The target is UPF0225 protein MPL1_11288, from Pseudomonadota.

Target sequence, possibly one domain of the protein: MTDFACPCLSGRHYQHCCQPLHDGLPAQNAESLMRSRYCAFALGKTDYLLETLAPAMRQSDDREQLQQTIEQTQWLGLQVLESSFDGNDEATVEFVAWYQDTPLGQLHERSRFCKIEQRWYYLDGVMLKPIKPERNSLCFCGSGQKFKRCHGR

Starting minibinder: MKNLKFLKELIKKRKHLLFPFTVKQAMQFIIYRLEYLGNEDNKEDLEELKKMSLKEFKKFAKEENGVKFKDKDDNQ

Predicted structure:
């Protein structure tokens, strides 16, 4: 079932958004890589998450740890707030990834990415203060409903 | 013998989110989550957490909840 809205909430279908990257196509920029990694967490693509870690950041137990994150987290949506490229081989992407928790869970991160031999990799990031969605704004999940009538209920 | 009940429970319920994090990332994430919860019952735990060094937090999280972090961030 690749004919569904991409979990990364780009507005495109998976088969035309993150699937090509999951199938081996290099990401064109850091934002595309970040969206594809979010989508990989949502769809259980553990190998992709391992392969897109910068080599210097890999550890022997990464597979087991990522699988536990995948298995125990329900991702609810993604908002990309800002992207920055230094014109060379480094970039940042600031995003909020929403997850099921009580109260509502949010991961607000500014992530660093590097380009090595024409491929983008995730390095690390810094955690940022949670944002507060506006009650009358559209929900982060892409449902088209106001936040107060969707995940803000 | 500090209670730290809310801190222990918060880490326990979210350790699956912490696995891809460095110690520094995980600590900041937990601080922000406690602040977001903002209730009187967890104020002492938040204050105690903010006093911890990264080394102390790593030890606490591992001993209390079995959390393992990426270790290269602090050793590079």
């Amino acid at each position: 079932m690749t004919d569904f809205a991409c979990p990364c909430l780009s507005g495109r279908h998976y088969q035309h958004c993150c699937q090509p990257l999951h199938d081996g196509l290099p990401a064109q920029n850091a934002e595309s890589l970040m969206r594809s990694r979010y989508c990989a967490f949502a769809l259980g693509k553990t190998d992709y998450l391992l392969e897109t870690l910068a080599p210097a950041m890999r550890q022997s137990d990464d597979r087991e740890q990522l699988q536990q994150t995948i298995e125990q987290t329900q991702w609810l949506g993604l908002q990309v707030l800002e992207s920055s490229f230094d014109g060379n081989d480094e970039a940042t992407v600031e995003f909020v990834a929403w997850y099921q928790d009580t109260p509502l869970g949010q991961l607000h991160e500014r992530s660093r990415f590097c380009k090595i031999e024409q491929r983008w990799y995730y390095l690390d990031g810094v955690m940022l203060k949670p944002i507060k969605p506006e009650r009358n704004s559209l929900c982060f999940c892409g449902s088209g409903q106001k936040f107060k009538r969707c995940h803000g209920r | 013998m500090k209670n730290l009940k809310f801190l222990k429970e918060l880490i326990k319920k979210r350790k699956h989110l912490l696995f891809p994090f460095t110690v520094k990332q995980a600590m900041q994430f937990i601080i922000y989550r406690l602040e977001y919860l903002g209730n009187e019952d967890n104020k002492e735990d938040l204050e105690e957490l903010k006093k911890m060094s990264l080394k102390e937090f790593k030890k606490f999280a591992k001993e209390e909840n079995g959390v393992k972090f990426k270790d290269k961030d602090d050793n590079q």

All structures here are computed rather than measured, so read every effect on binding as a prediction.

## Variant 1

Problem: How does binding shift, if at all, with Q28I/F29Y?

Solution: Predicted binding shifts downward. Both substitutions sit in the binder's second helix. Y29 adds a hydrogen bond to target Y99, but I28 only grazes target M127, where glutamine had packed. A new hydrogen bond does not guarantee a better interface.

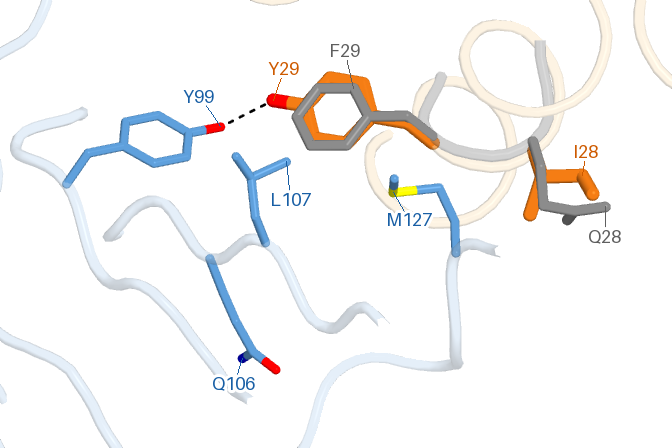
Q28I/F29Y near target Y99, L107 and M127, with old side chains gray, new ones orange and target residues blue. These views use one predicted model apiece and draw its polar contacts as dashes; some don't hold up in repeat predictions, and the text doesn't count them.

## Variant 2

Problem: Is Q25Y/Q28I likely to gain or lose affinity?

Solution: Likely to lose a lot, the prediction says. Y25 spreads across target E109 and G125 through M127, but gives up glutamine's hydrogen bond to the G125 backbone. That anchor may matter, although Q28I could share the blame.

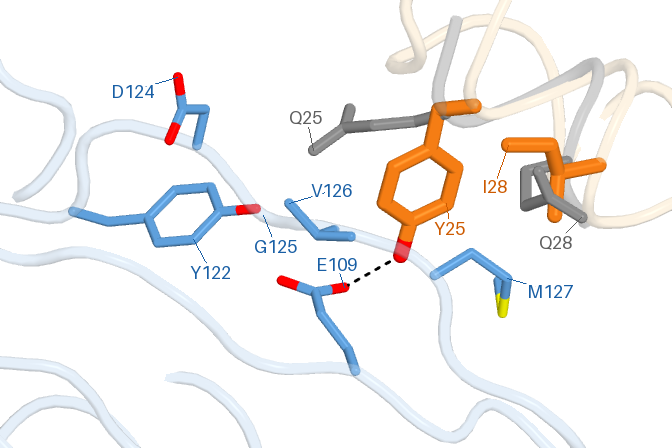
Q25Y/Q28I beside target E109, G125, V126 and M127.

## Variant 3

Problem: F29R/R33M/D71L/D73N: good idea or bad idea for binding?

Solution: Bad idea; modeled binding drops. Methionine cannot keep R33's salt bridge to target D101 or its hydrogen bonds to the target backbone at P103 and L104. R29 trades packing against target Y99 for hydrogen bonding, while the two loop substitutions hardly reach the target.

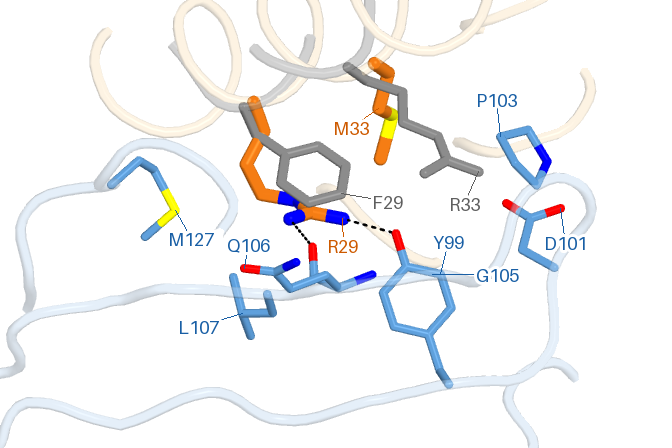
F29R/R33M among target Y99, D101, P103 and L107.

## Variant 4

Problem: What does L17V/F29Y do to affinity?

Solution: It is predicted to lower it. In the first helix, L17 rests against target T73, W75 and Y99. The shorter valine keeps Y99 and picks up target L107, but leaves T73 and W75. Y29 again hydrogen bonds to target Y99, and again the variant falls behind.

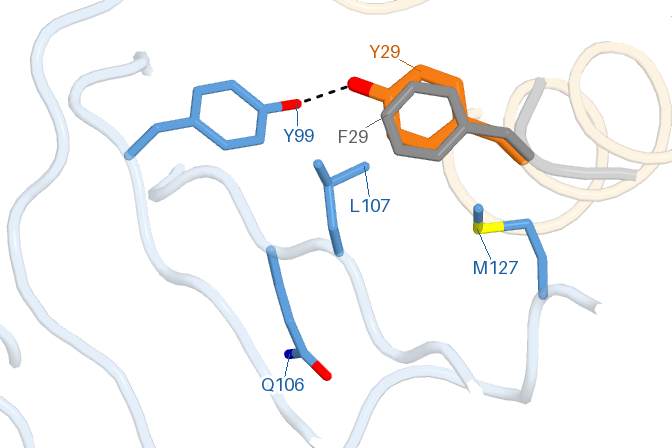
F29Y next to target Y99, L107 and M127.

## Variant 5

Problem: Weaker or stronger: the binder with Y32Q/K68L?

Solution: Much weaker, by prediction. Y32 had lain along target M127 through P130, and loop residue K68 had paired with target D61. Losing the ring or the charge could be responsible, but the variant's placement is too uncertain to describe new contacts.

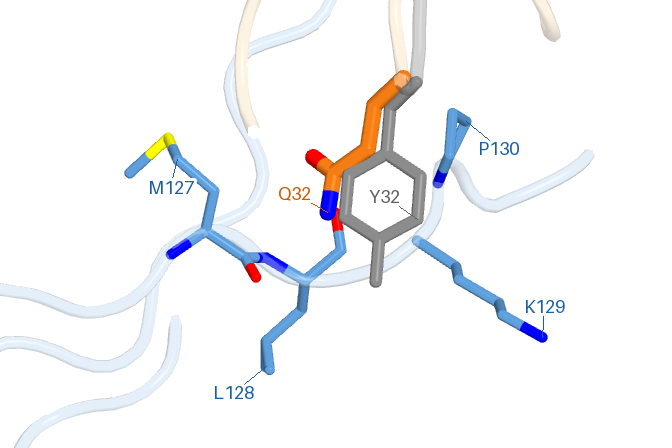
Y32Q with target M127 through P130.

## Variant 6

Problem: How does binding shift, if at all, with R14H/H16P/V23A/Y36W?

Solution: Predicted binding shifts upward, and this becomes the current lead. The larger W36 ring leaves target P103, extends from P130 to I131 and K132, and hydrogen bonds to the L104 backbone. H14 replaces a salt bridge to target D101 with hydrogen bonds to D101 and Y99, and leans on Y99. P16 preserves a backbone hydrogen bond to target T69, A23 makes no lasting contact, and binder K13 now pairs with D101. No single substitution can take the credit.

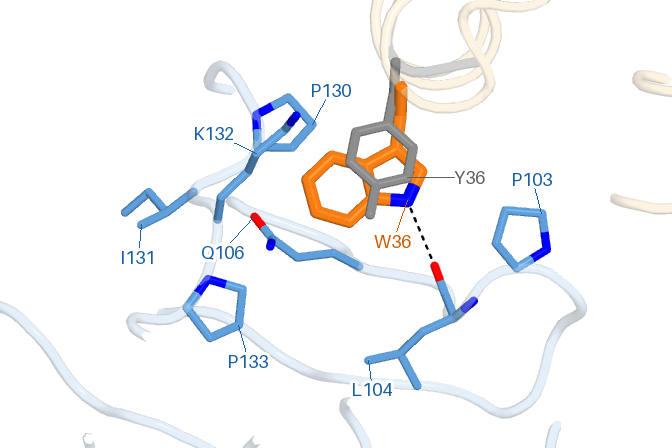
Y36W beside target L104, P130, I131 and K132.

## Variant 7

Problem: Is the current lead likely to gain or lose affinity with R33L/F69Y?

Solution: It is expected to lose affinity. Leucine has neither the charge to pair with target D101 nor side-chain donors for the nearby backbone, and it falls out of contact. Loop position 69 contributes little contact with either ring.

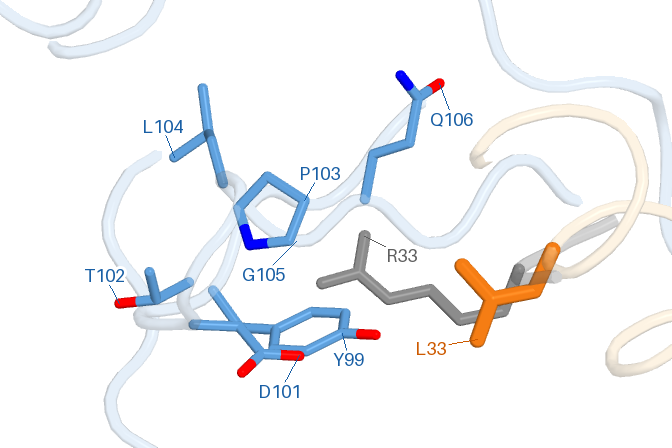
R33L with target D101, P103 and L104.

## Variant 8

Problem: K13T/R33Y: good idea or bad idea for binding?

Solution: Bad idea; computed binding drops. Both original side chains formed salt bridges with target D101. T13 now disengages and Y33 merely brushes target P103, suggesting that this acidic spot favors positively charged partners.

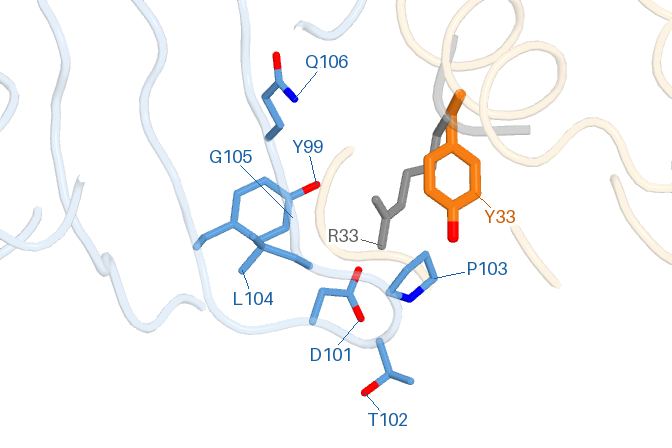
R33Y near target D101, P103 and L104.

## Variant 9

Problem: What does P20H/F29K do to affinity?

Solution: It lowers predicted affinity. H20 gains contact with target F41 and T69, but K29 exchanges packing against target Y99 and L107 for hydrogen bonds and contact with M127. Placing a charge in that largely hydrophobic patch may cost more than histidine recovers.

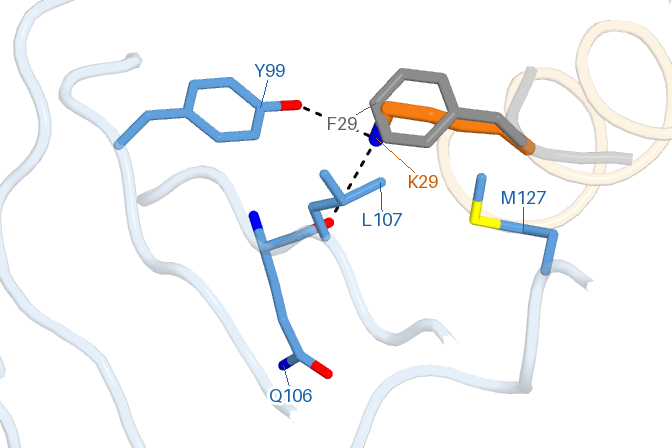
F29K among target Y99, Q106, L107 and M127.

## Variant 10

Problem: Weaker or stronger: the binder with K13R/L17I/F29S/K68R?

Solution: Far weaker in the model. I17 keeps target W75 but loses Y99, and little S29 abandons target Y99 and L107 for M127. The arginines behave much like the lysines they replace, so lost hydrophobic packing is the likelier cause.

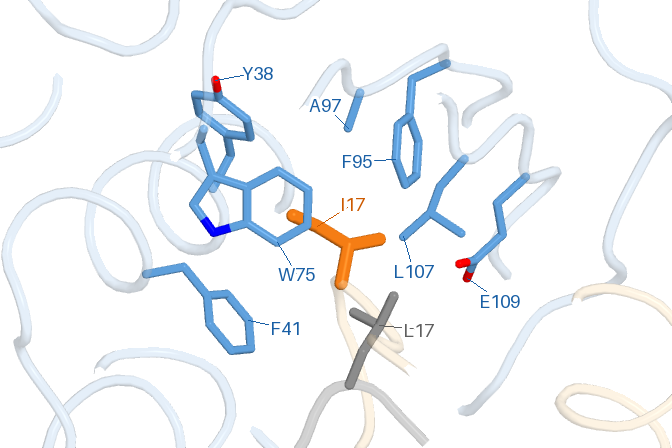
L17I near target F41, W75 and L107, with the old binder overlaid on the new pose.

## Variant 11

Problem: How does binding shift, if at all, with L17N/F21Y/L37K/N75L?

Solution: Predicted binding shifts sharply downward. Polar N17 lets go of target W75 and Y99, and Y21 loses target L107. Positions 37 and 75 keep similar contacts, but binder K13 and H14 lose interactions with target D101 and Y99. Disturbing the hydrophobic center may unsettle its neighbors.

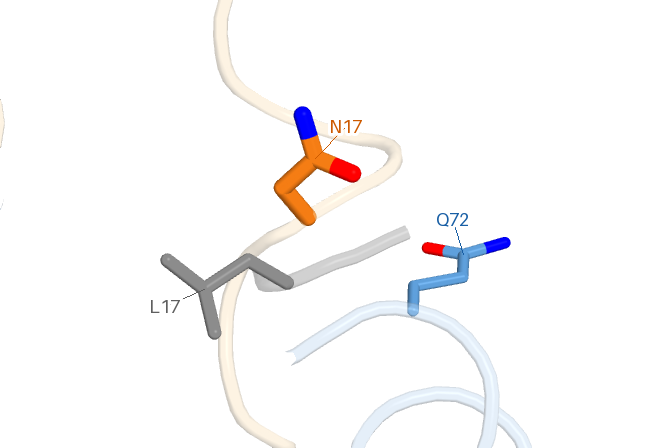
L17N beside target Q72, with the old binder overlaid on the new pose.

## Variant 12

Problem: Is P20L/K72I likely to gain or lose affinity?

Solution: It is expected to gain, and both substitutions join the current lead. Proline, in the first helix, scarcely reached target T69, whereas L20 nestles against T69 and F41. In the loop, I72 meets target M57, where lysine had no stable contact. Either could help by covering nonpolar surface.

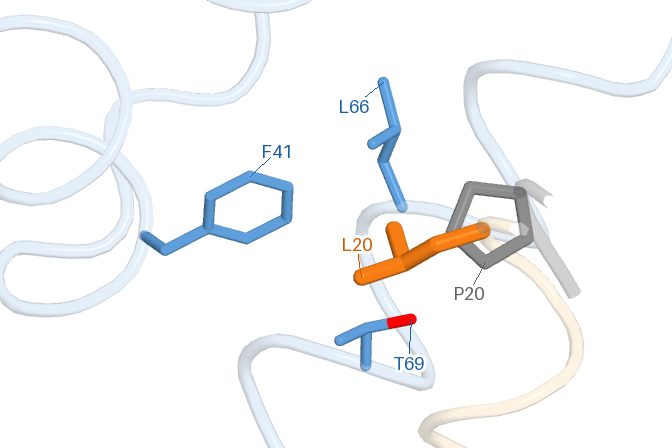
P20L with target F41, L66 and T69.

## Variant 13

Problem: L37I/K70R: good idea or bad idea for binding?

Solution: Good idea; predicted affinity rises, and both are carried forward. R70 retains the salt bridge to target D62, hydrogen bonds to the target's M57 backbone, and uses its own backbone to bond with target Q59. Arginine's broad charged tip may suit several partners at once. I37 rests on target P103 as leucine did, while binder W36 regains its bond to the target's L104 backbone. Either substitution could be responsible.

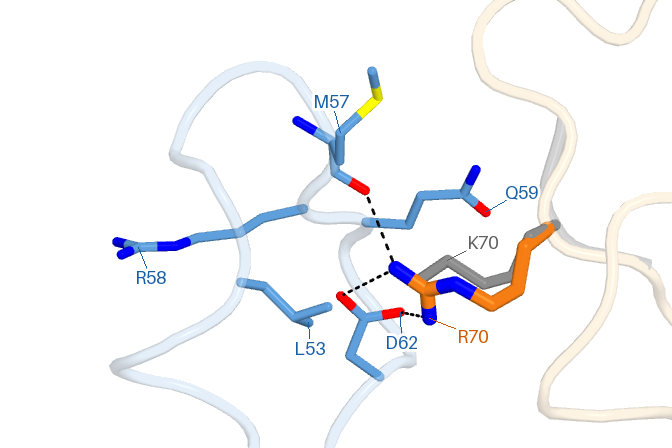
K70R beside target M57, Q59 and D62.

## Variant 14

Problem: What does F19K/Y32N do to affinity?

Solution: It leaves predicted affinity about unchanged, so the current lead stays. K19 still lies against target Q65 and now hydrogen bonds to Q68. N32 keeps target P130 and bonds to the L128 backbone. These bonds, with extra packing by binder L20, may offset the missing rings.

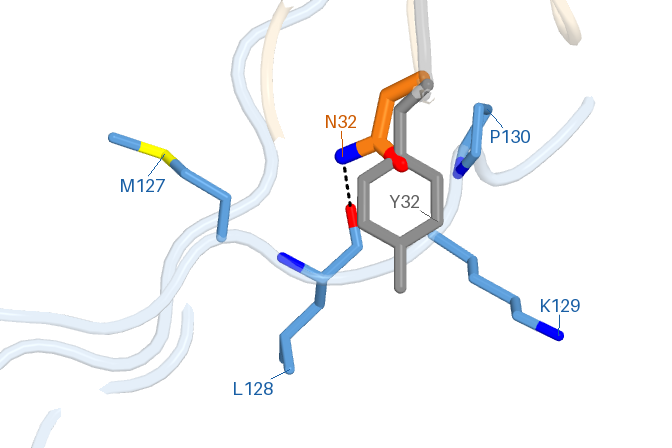
Y32N along target M127 through P130.

## Variant 15

Problem: Weaker or stronger: the binder with Y32R/R33L?

Solution: Weaker, as modeled. R32 covers the same stretch as tyrosine and adds a hydrogen bond to the target's M127 backbone. L33, however, again forfeits the links to target D101, P103 and L104, which seems the likelier cost.

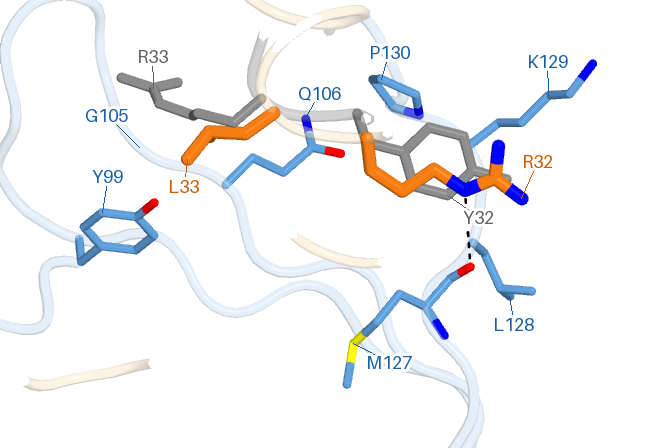
Y32R/R33L near target Y99 and M127 through P130.

## Variant 16

Problem: How does binding shift, if at all, with L20S/F29W?

Solution: Computed binding shifts steeply downward. S20 hydrogen bonds to target T69 but no longer covers F41. W29 bonds to the target's Q106 backbone and keeps M127, yet loses its packing with Y99 and L107. Serine may be too small for its site and tryptophan too bulky.

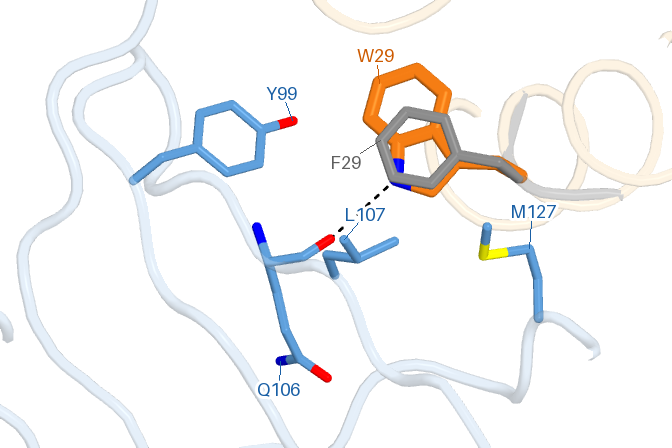
F29W among target Y99, Q106, L107 and M127.

## Variant 17

Problem: Is L34F/N75D likely to gain or lose affinity?

Solution: Likely neither; predicted affinity holds, and the pair is not kept. Neither position, in the second helix or the tail, engages the target consistently before or after.

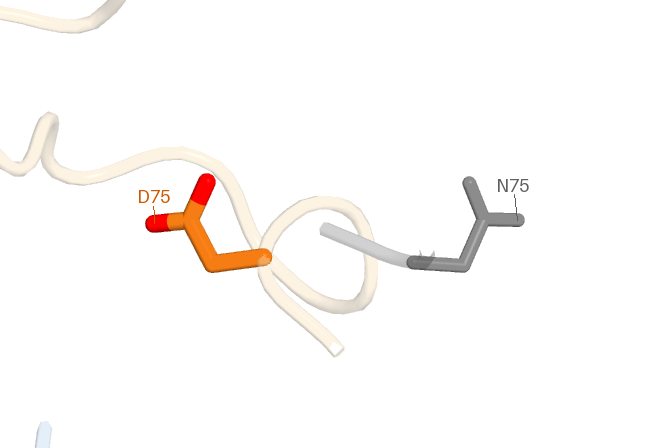
N75D with the old binder overlaid on the new pose and no target residue near enough to draw.

## Variant 18

Problem: F6Y/F19Y/N39S/I72K: good idea or bad idea for binding?

Solution: Neither, really. Modeled binding holds about steady, and the current lead stands. Y19 meets target Q65 and Q68 just as phenylalanine did, and positions 6 and 39 have no lasting target contact. By now I72 only skims target A56 and Q59, so there is apparently little to lose there.

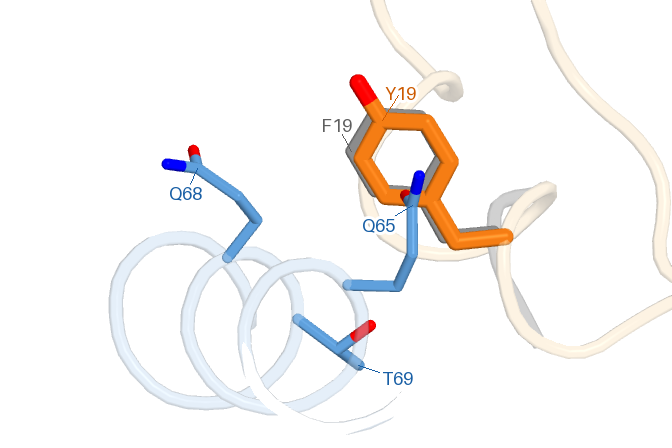
F19Y beside target Q65, Q68 and T69.

## The final design

The best design is variant 13, which carries R14H/H16P/P20L/V23A/Y36W/L37I/K70R/K72I and is predicted to bind far better than the starting minibinder.

Final sequence: MKNLKFLKELIKKHKPLLFLFTAKQAMQFIIYRLEWIGNEDNKEDLEELKKMSLKEFKKFAKEENGVKFRDIDDNQ

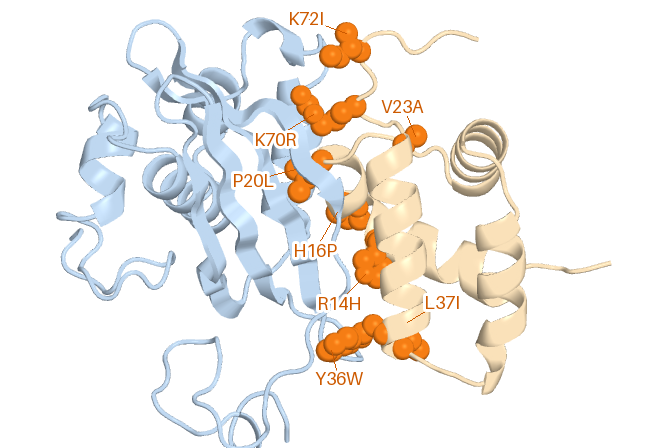
The whole final complex, with the target pale blue, the binder pale orange and side chains that differ from the start as orange spheres.

## What this target wants

The predictions favor a well-fitted hydrophobic center, though the substitutions came in groups and each preference is an inference. Binder L17, F21 and F29 together cover target W75, Y99, L107 and M127, while binder L20 extends the packing to target F41. Farther along, binder W36 offers a large ring to target P130 through K132, and binder I37 rests on target P103.

Around that center, the predictions favor specific polar partners: binder K13, H14 and R33 for target D101, binder R70 for target D62 and the nearby backbone, and binder Q25 for the target's G125 backbone. Binder position 19 tolerates lysine or tyrosine. Position 32 is less clear, since a variant with asparagine holds steady while those with glutamine or arginine fall behind.

The predictions argue against replacing binder L17, F29 or R33, because every variant that does so fares worse. Above all, they discourage removing the positive charge at 33 or trading the snug phenyl ring at 29 for extra hydrogen bonds.